Interviewer: What is the target?

Designer: The protein component of ribonuclease P from Gammaproteobacteria, part of the enzyme that trims precursor tRNAs. The binder is a nanobody. Everything here comes from computed structures, so read each effect on binding as a prediction rather than a measurement.

Interviewer: Here is the target sequence: MRNPKKKNPNLTKLFSCKSFRVLKKDNGDGFEVSISKKYFKLAVDRNKIKRRIKEIIRKNGYSDFLSNGFVFSVFRPFAELSYENANKEIQEAIEEIKKIS

And the starting nanobody: QVKLQESGGGLVQPGGSLRLSCASSVPISSFDLMGWYRQAPGKQRELVAGIYRSGLIGYADSVKGRFTISRDDAKNTVFLQMNSLTTEDTAVYYCNARDFRDGSMENYWGQGTQVTVSS

Backbone model:
């Protein structure tokens, strides 16, 4: 039985840039990378993007962002980023979010 | 056209309090994030406090426990209650609003209000 006083889940937009957006599920758990099949038609490409984002987050010590309901929503320009530039953009996004959380 | 107007700044003695207001020309429910930044002479602009549309709030470490951000959607206004002020809080305080769009972030700033904490 669901708790009737619990707030309904919502997605909060935490950060947006040209290449991606970061969202958080209210009271959510887990981690998600949302990638539009409209723009990324090959599963291998979508899987590469998911792996790259997770690796960058782990490598930089942001493992709390791999849980607690975070969602990375990926836009088409992300595919054109080098690993180094993707790393820089994700670090900047997470550091901005951490300032307000 | 989005316009943000700060008010409530001024001169105050150490240990005193001020309340800043940021009035918006559009509903503040249309923004994903609103907040307060400050800039002291010769320093970079820094985050003071932010409030997300969901009600999630964050503060800079230097102001935690002393400052409180709040919003009143009916009045299209965001507030910053500043207590226990010190000379280190002297700065121009800016209201900021952000709209997180697909593939971009729209960023709106007020013109700023001076807060001076002096004996």
């Amino acid at each position: 039985m669901r708790n009737p006083k619990k707030k309904n889940p919502n997605l909060t937009k935490l950060f947006s840039c040209k290449s991606f957006r970061v969202l958080k599920k209210d009271n959510g758990d887990g981690f998600e990378v949302s990638i539009s099949k409209k723009y990324f038609k090959l599963a291998v490409d979508r899987n590469k993007i998911k792996r790259r984002i997770k690796e960058i987050i782990r490598k930089n010590g942001y493992s709390d962002f791999l849980s607690n309901g975070f969602v990375f929503s990926v836009f088409r320009p992300f595919a054109e980023l080098s690993y180094e530039n993707a790393n820089k953009e994700i670090q900047e996004a997470i550091e901005e979010i951490k300032k307000i959380s | 056209q989005v316009k943000l107007q700060e008010s409530g700044g001024g001169l105050v003695q150490p240990g005193g309090s001020l309340r800043l207001s940021c009035a918006s020309s559009v509903p503040i429910s249309s923004f994903d994030l609103m907040g307060w930044y400050r800039q002291a002479p010769g320093k970079q602009r820094e985050l003071v406090a932010g409030i997300y549309r969901s009600g999630l709030i964050g503060y800079a470490d230097s102001v935690k426990g002393r400052f409180t951000i709040s919003r009143d959607d009916a009045k299209n206004t965001v507030f910053l209650q500043m207590n226990s002020l010190t000379t280190e809080d002297t700065a121009v305080y800016y209201c900021n609003a952000r709209d997180f769009r697909d593939g971009s972030m729209e960023n709106y700033w007020g013109q700023g209000t001076q807060v001076t904490v002096s004996s």

Where do they meet?

Designer: Numbering each chain sequentially, with no antibody scheme, the site covers the target's strand residues T12 to C17 and R21, loop residues including K18 and F75, and a helix carrying E96, K99 and I100. The nanobody's CDR3 lies along the strand, CDR2 reaches T12, L14 and I100, and CDR1 touches K13 and I100. Framework L47 also rests on the helix.

Interviewer: Is the R98→K + R101→P variant worse at binding the target than the starting design?

Designer: No, it is predicted to be equivalent, so the start remains the running best. In CDR3, R98 only grazes the target's E96, and lysine finds no lasting partner. Proline keeps position 101's backbone hydrogen bonds to the target's S16 and R21, suggesting that the arginine side chain matters little. Binder F100 loses its backbone hydrogen bond to target K13 at no evident cost.

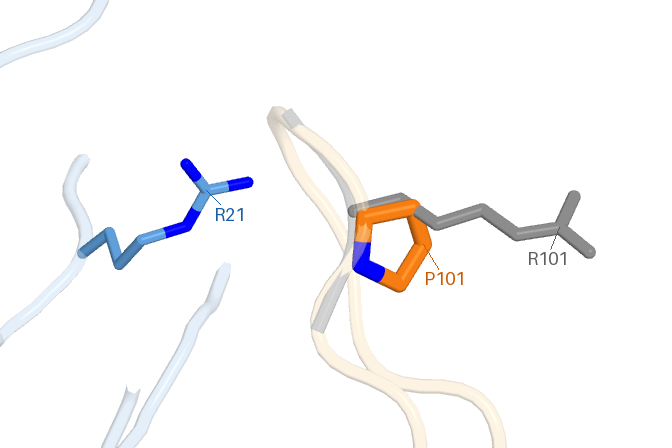
R101→P near the target's R21, with the old side chain gray, the new one orange and target residues blue. Only one of the repeated predictions is pictured each time, with dashes for its possible hydrogen bonds; some don't hold up in repeat predictions, and the text doesn't count them.

Interviewer: Will the target be bound less tightly after D32→E?

Designer: Yes, far less tightly, by prediction. D32, in CDR1, sits against the target's K13. Glutamate keeps the negative charge and adds just one carbon, yet the model can no longer place the nanobody reliably. A complementary charge alone seems insufficient here.

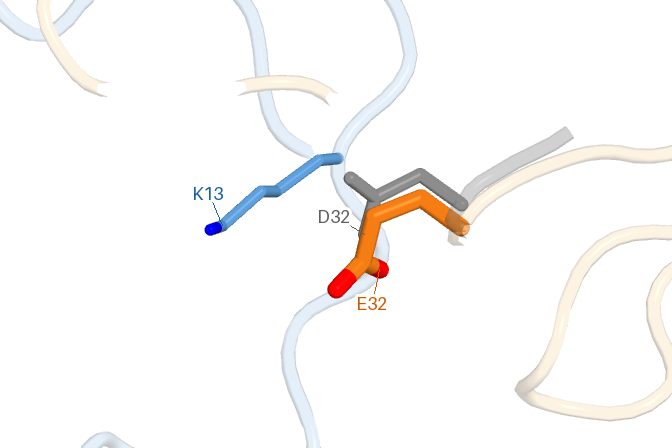
D32→E beside the target's K13.

Interviewer: What does D32→V do to binding?

Designer: It sharply weakens predicted binding, leaving no dependable arrangement. Valine is short, but it puts a branched, nonpolar group where a carboxylate faced the target's K13. The position may need aspartate's polarity as well as its length.

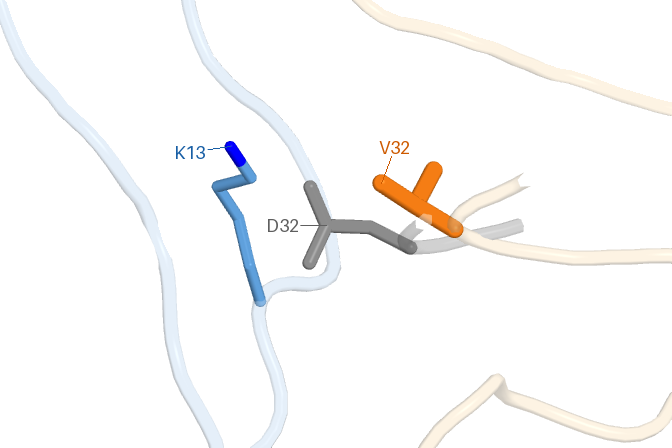
D32→V, with target residue K13 drawn.

Interviewer: Would D102→V + G103→L be considered an affinity-maturing change?

Designer: No, it severely erodes predicted affinity, and the complex becomes uncertain. In CDR3, D102 forms a salt bridge with the target's R21 and leans on F75, while G103 skims S16, C17, K18 and F75. The pair removes a charge and adds bulk, and this step cannot separate those effects.

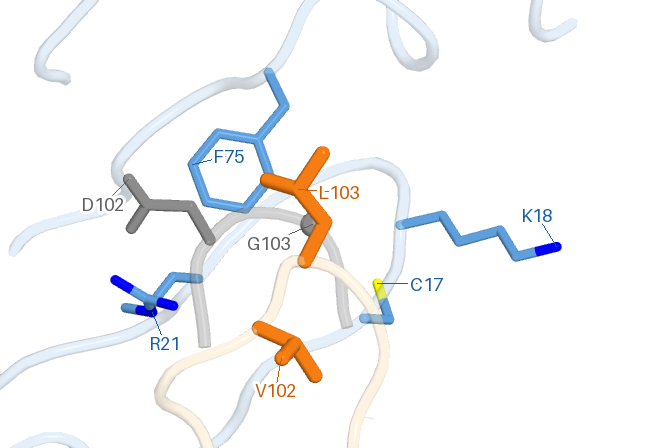
D102→V + G103→L among the target's C17, K18, R21 and F75.

Interviewer: Verdict on L33→K?

Designer: Strongly detrimental in the prediction, with no trustworthy docking. L33, in CDR1, makes a hydrophobic contact with the target's I100. Lysine probably suits that spot poorly because its charge would have to shed water beside a nonpolar side chain.

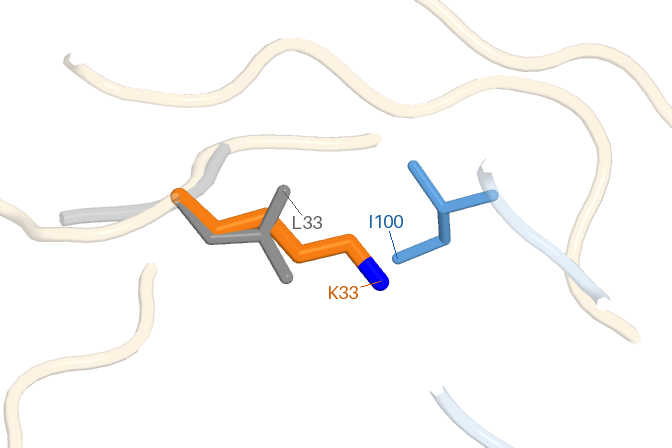
L33→K laid onto the earlier design's pose, next to the target's I100.

Interviewer: Is the D32→K variant worse at binding than the running best?

Designer: Yes, it is predicted to be far worse, and no clear binding mode emerges. A positive charge replaces a negative one beside the target's K13, so repulsion is plausible. But glutamate and valine fare badly too, which points to a broader need for aspartate's particular shape and chemistry.

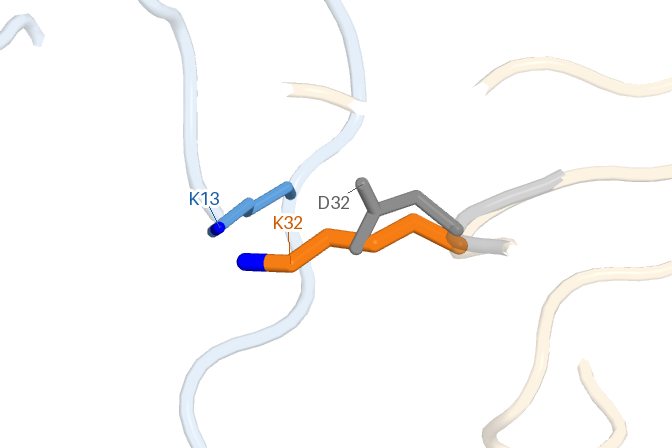
D32→K overlaid on the earlier design's pose, with the target's K13.

Interviewer: Will the target be bound less tightly after G58→Y + S104→Y?

Designer: Yes, the predicted loss is large, and the nanobody has no settled position. G58, in CDR2, hydrogen bonds backbone to backbone with the target's I100, and S104, in CDR3, has a backbone hydrogen bond to target S16. Such bonds need a close approach, which either aromatic ring could obstruct.

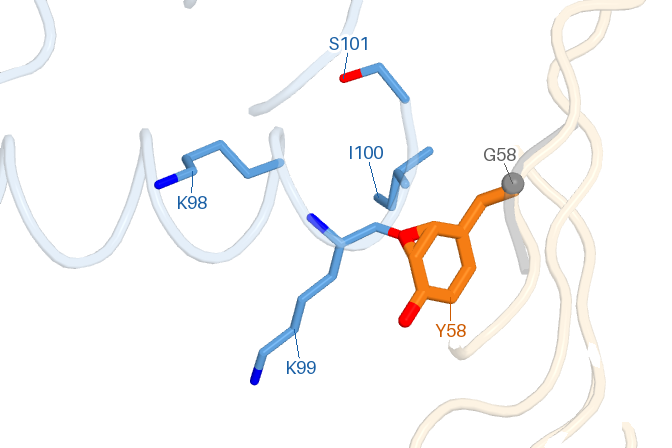
G58→Y near the target's K98, K99, I100 and S101.

Interviewer: What does Y52→E do to binding?

Designer: It greatly weakens computed binding, and the model yields no convincing complex. Y52, in CDR2, bridges strand and helix, lying against the target's T12, L14 and I100 and hydrogen bonding to the L14 backbone. Glutamate removes the ring and brings charge into a largely nonpolar patch, a likely reason for the loss.

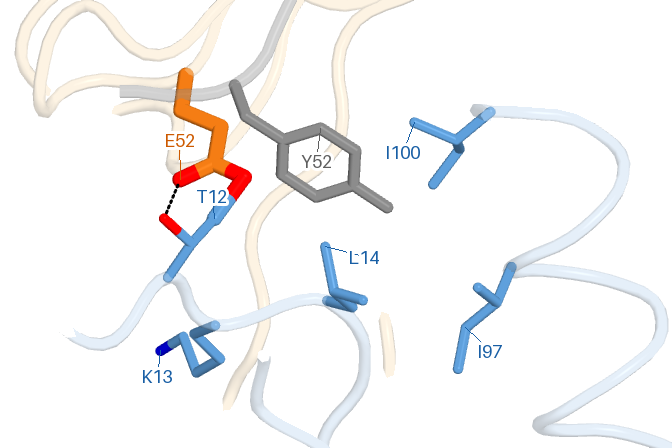
Y52→E amid the target's T12, K13, L14, I97 and I100.

Interviewer: Would I57→G + F100→W count as affinity maturation?

Designer: No, predicted affinity stays flat, and neither mutation is kept. CDR2 position 57 only brushes the target's I100, before and after. In CDR3, tryptophan covers the target's K13 to S16 as phenylalanine does, but hydrogen bonds to the S16 backbone in place of the bond to K13.

The nanobody also shifts. Its V26 and S30 meet the target's R2, and its S29 pairs backbones with K5. Meanwhile, binder R101 loses its backbone bonds to target S16 and R21, and binder D102 its salt bridge. The gains and losses may simply cancel.

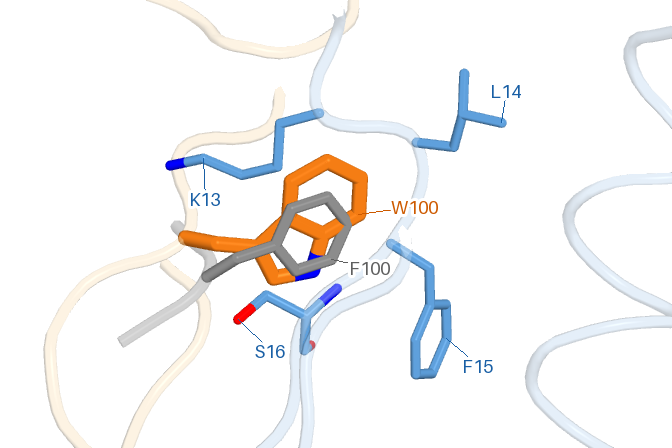
F100→W along the target's K13, L14, F15 and S16.

Interviewer: Verdict on F100→R?

Designer: Heavily detrimental, as modelled, with no reliable placement. The binder's phenylalanine spreads across the target's K13, L14, F15 and S16. Arginine gives up the aromatic ring and brings positive charge near K13. Since the tryptophan variant holds its ground, an aromatic surface looks like the requirement.

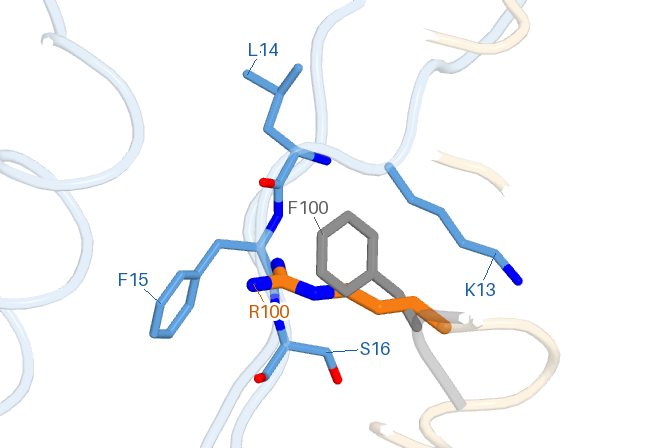
F100→R laid onto the earlier design's pose, beside the target's K13 to S16.

Interviewer: Is the D102→E variant worse at binding than the running best?

Designer: No, it is predicted to be better, and it becomes the running best. Glutamate still rests on the target's F75, although the salt bridge to R21 goes, as does binder R101's backbone bond to R21. Elsewhere, binder D32 gains a salt bridge with target K13, while binder R53 brings a like charge near that lysine. The longer side chain may let the loop settle differently, but these mixed changes don't clearly explain the gain.

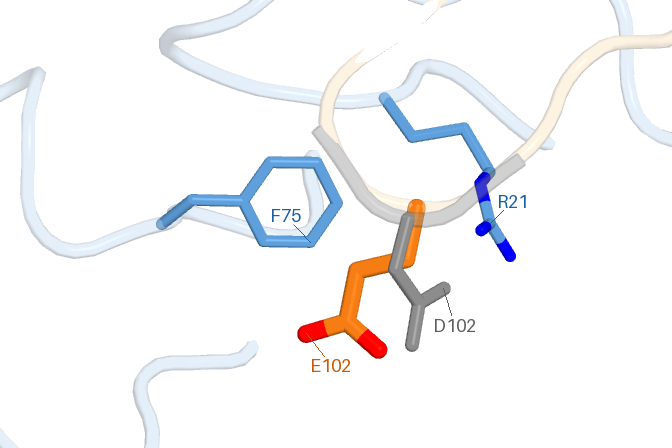
D102→E with the target's R21 and F75.

Interviewer: Will the target be bound less tightly after G103→I?

Designer: Yes, much less tightly in the model, which cannot settle on a complex. Glycine lies lightly against the target's S16, C17, K18 and F75. A branched side chain may crowd them or prevent a bend in CDR3 that glycine allows. This also suggests that leucine here could account for the earlier paired loss.

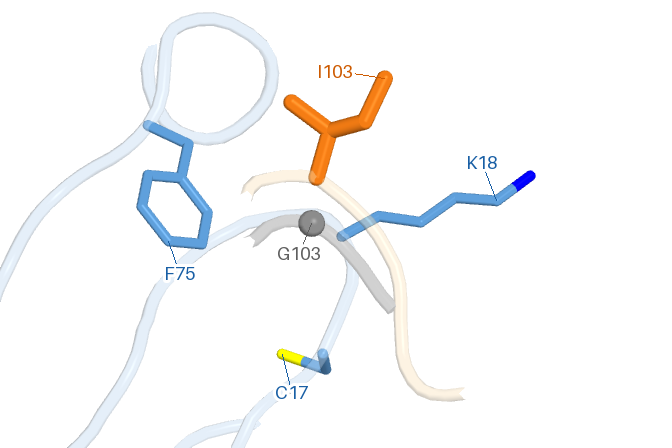
G103→I near the target's C17, K18 and F75.

Interviewer: What does E102→G do to binding?

Designer: It weakens predicted binding. Glycine gives up the contact with the target's F75 and only just reaches R21. The binder's R101 and S104 both lose their backbone bonds to target S16, so glutamate may help hold the whole loop in place. The close approach of binder R53 to target K13 also disappears, without rescuing the design.

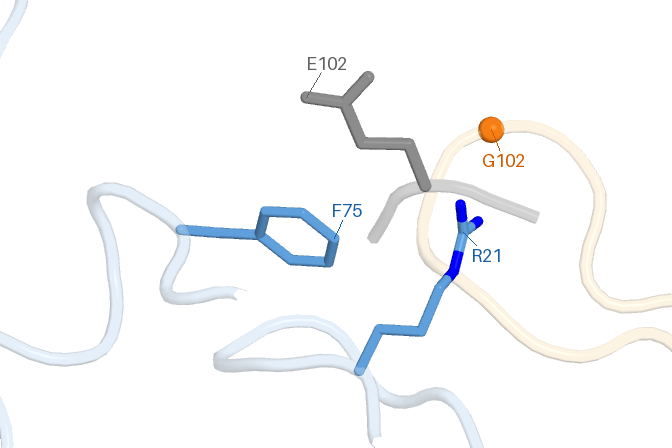
E102→G alongside the target's R21 and F75.

Interviewer: Would L33→G be considered an affinity-maturing change?

Designer: No, predicted affinity drops steeply, and the docking becomes unreliable. Glycine removes the side chain that meets the target's I100 without adding any charge. Together with the lysine result, that suggests leucine's hydrophobic bulk is itself needed.

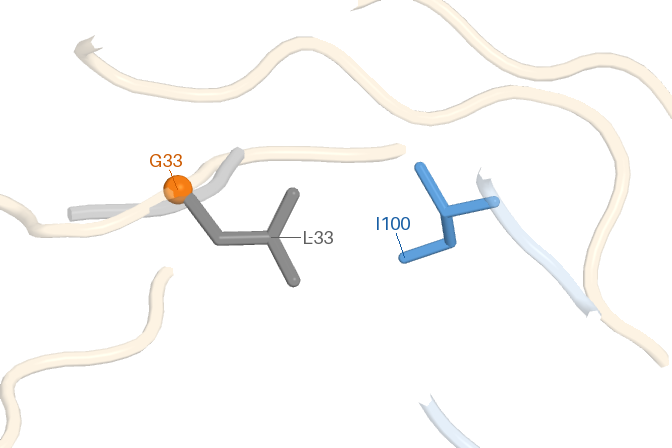
L33→G overlaid on the earlier design's pose, with the target's I100.

Interviewer: Verdict on R98→Y + G103→Q?

Designer: Detrimental, by prediction. In the running best, binder R98 forms a salt bridge with the target's E96, whereas tyrosine makes no consistent contact. Glutamine at 103 settles against the target's F75, but binder E102 loses its own contact with that ring. The lost bridge, the apparent competition for F75, or both could be responsible.

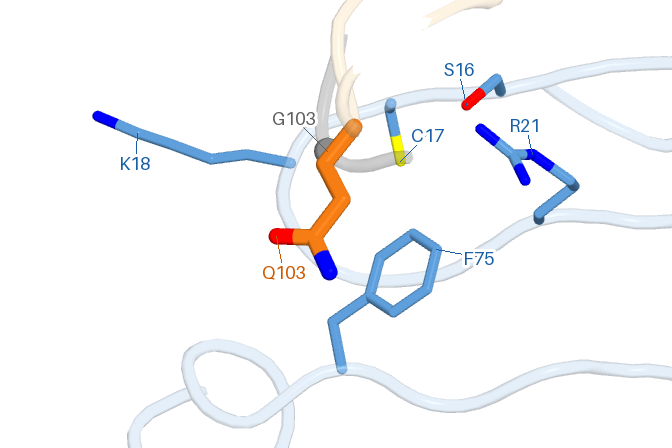
G103→Q among the target's S16, C17, K18, R21 and F75.

Interviewer: Is the D99→V variant worse at binding than the running best?

Designer: No, it is computed to be better, so V99 joins E102 in the running best. This CDR3 aspartate has no stable target contact, and valine merely grazes the target's S16. Binder D32's salt bridge to target K13 disappears, along with the like-charge approach of binder R53. Direct contacts explain little, and valine may instead favor a useful loop shape.

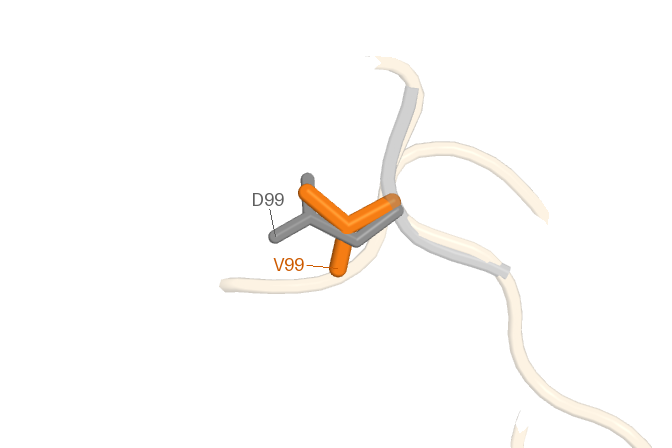
D99→V, with no target residue close enough to be drawn.

Interviewer: Will the target be bound less tightly after R101→L?

Designer: No, about equally tightly in the prediction, and the running best is unchanged. Leucine keeps the backbone hydrogen bond to the target's S16. As with proline earlier, this position seems to work through its main chain, whatever the side chain's charge.

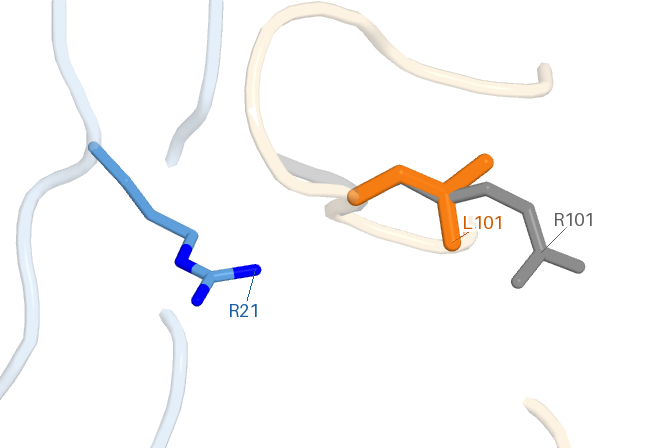
R101→L near the target's R21.

Interviewer: What does G103→N + S104→T do to binding?

Designer: It weakens modelled binding. Where glycine makes only glancing contact, asparagine hydrogen bonds to the backbone of the target's K18 and lies against F75. Threonine preserves the backbone bond to target S16, and binder D32 regains its salt bridge with target K13. Those added contacts don't explain a loss. Strain in the loop might, since every variant replacing G103 fares worse, but threonine could contribute too.

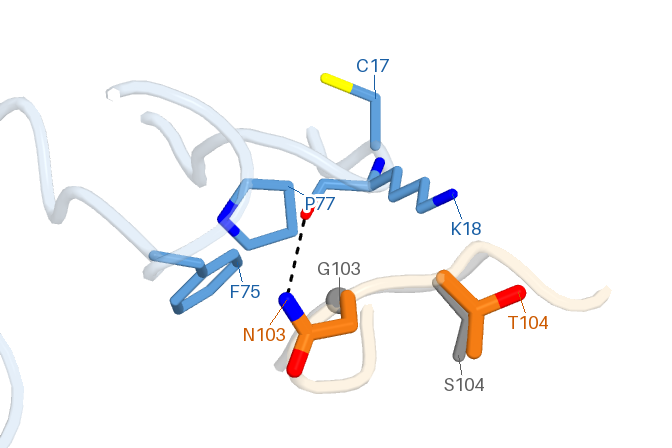
G103→N + S104→T with the target's C17, K18, F75 and P77.

Interviewer: Would R101→P + M105→Q be considered an affinity-maturing change?

Designer: Yes, it matures predicted affinity, and both mutations enter the running best. Proline retains the backbone bond to the target's S16 and may stiffen CDR3. Methionine at 105 hardly reaches S16, whereas glutamine's amide hydrogen bonds to its backbone. That new bond is a plausible contributor, but neither mutation appears alone, so the credit belongs to the pair.

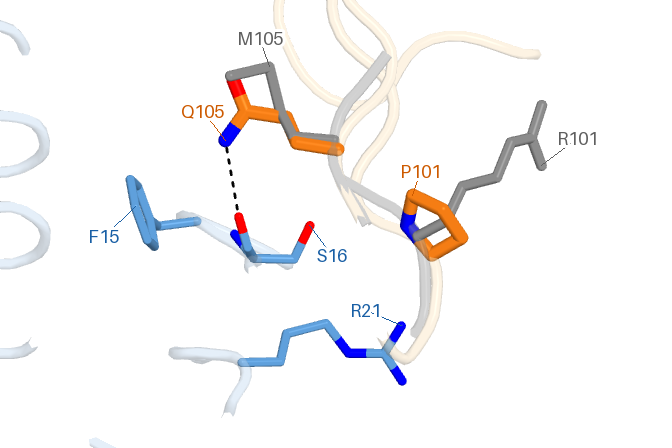
R101→P + M105→Q beside the target's F15, S16 and R21.

Interviewer: Which design comes out best overall?

Designer: The one carrying D99→V + R101→P + D102→E + M105→Q, all in CDR3. It is predicted to bind far better than the start, with a confidently modelled interface. Its sequence is: QVKLQESGGGLVQPGGSLRLSCASSVPISSFDLMGWYRQAPGKQRELVAGIYRSGLIGYADSVKGRFTISRDDAKNTVFLQMNSLTTEDTAVYYCNARVFPEGSQENYWGQGTQVTVSS

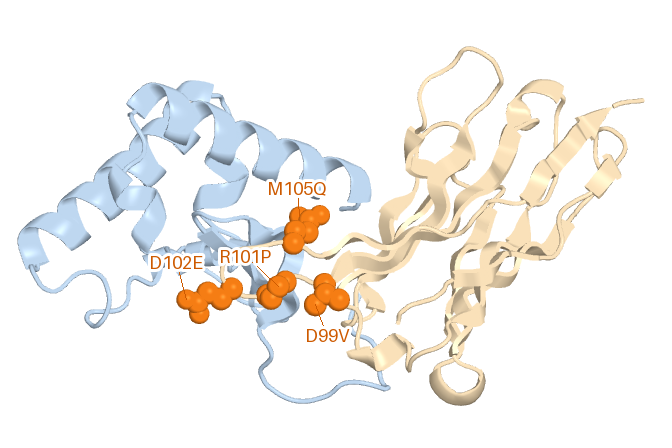
The whole final complex, with the target pale blue, the binder pale orange and side chains that differ from the start as orange spheres.

Interviewer: So what does this target want from a binder?

Designer: The predictions favor nonpolar cover for the target's L14 and I100. The binder's L33, L47 and Y52 gather around I100, and Y52 also reaches L14. An aromatic residue at binder position 100 suits the target's K13 to S16 stretch, and aspartate at 32 is preferred beside K13. The best design also keeps binder S54 hydrogen bonded to target T12, G58 paired with the I100 backbone, and R98 in a salt bridge with E96.

In CDR3, the predictions favor valine at 99, glutamate at 102 against the target's F75, and glycine at 103. The target's S16 serves as a hydrogen-bonding hub for binder P101, S104 and Q105, though position 101 accepts varied side chains.

They argue against charge at binder positions 33, 52 and 100, against stripping the side chain from 33 or 102, against replacing D32 or G103, and against adding bulk at 58 and 104 together. Extra contacts alone are no guarantee of better predicted binding.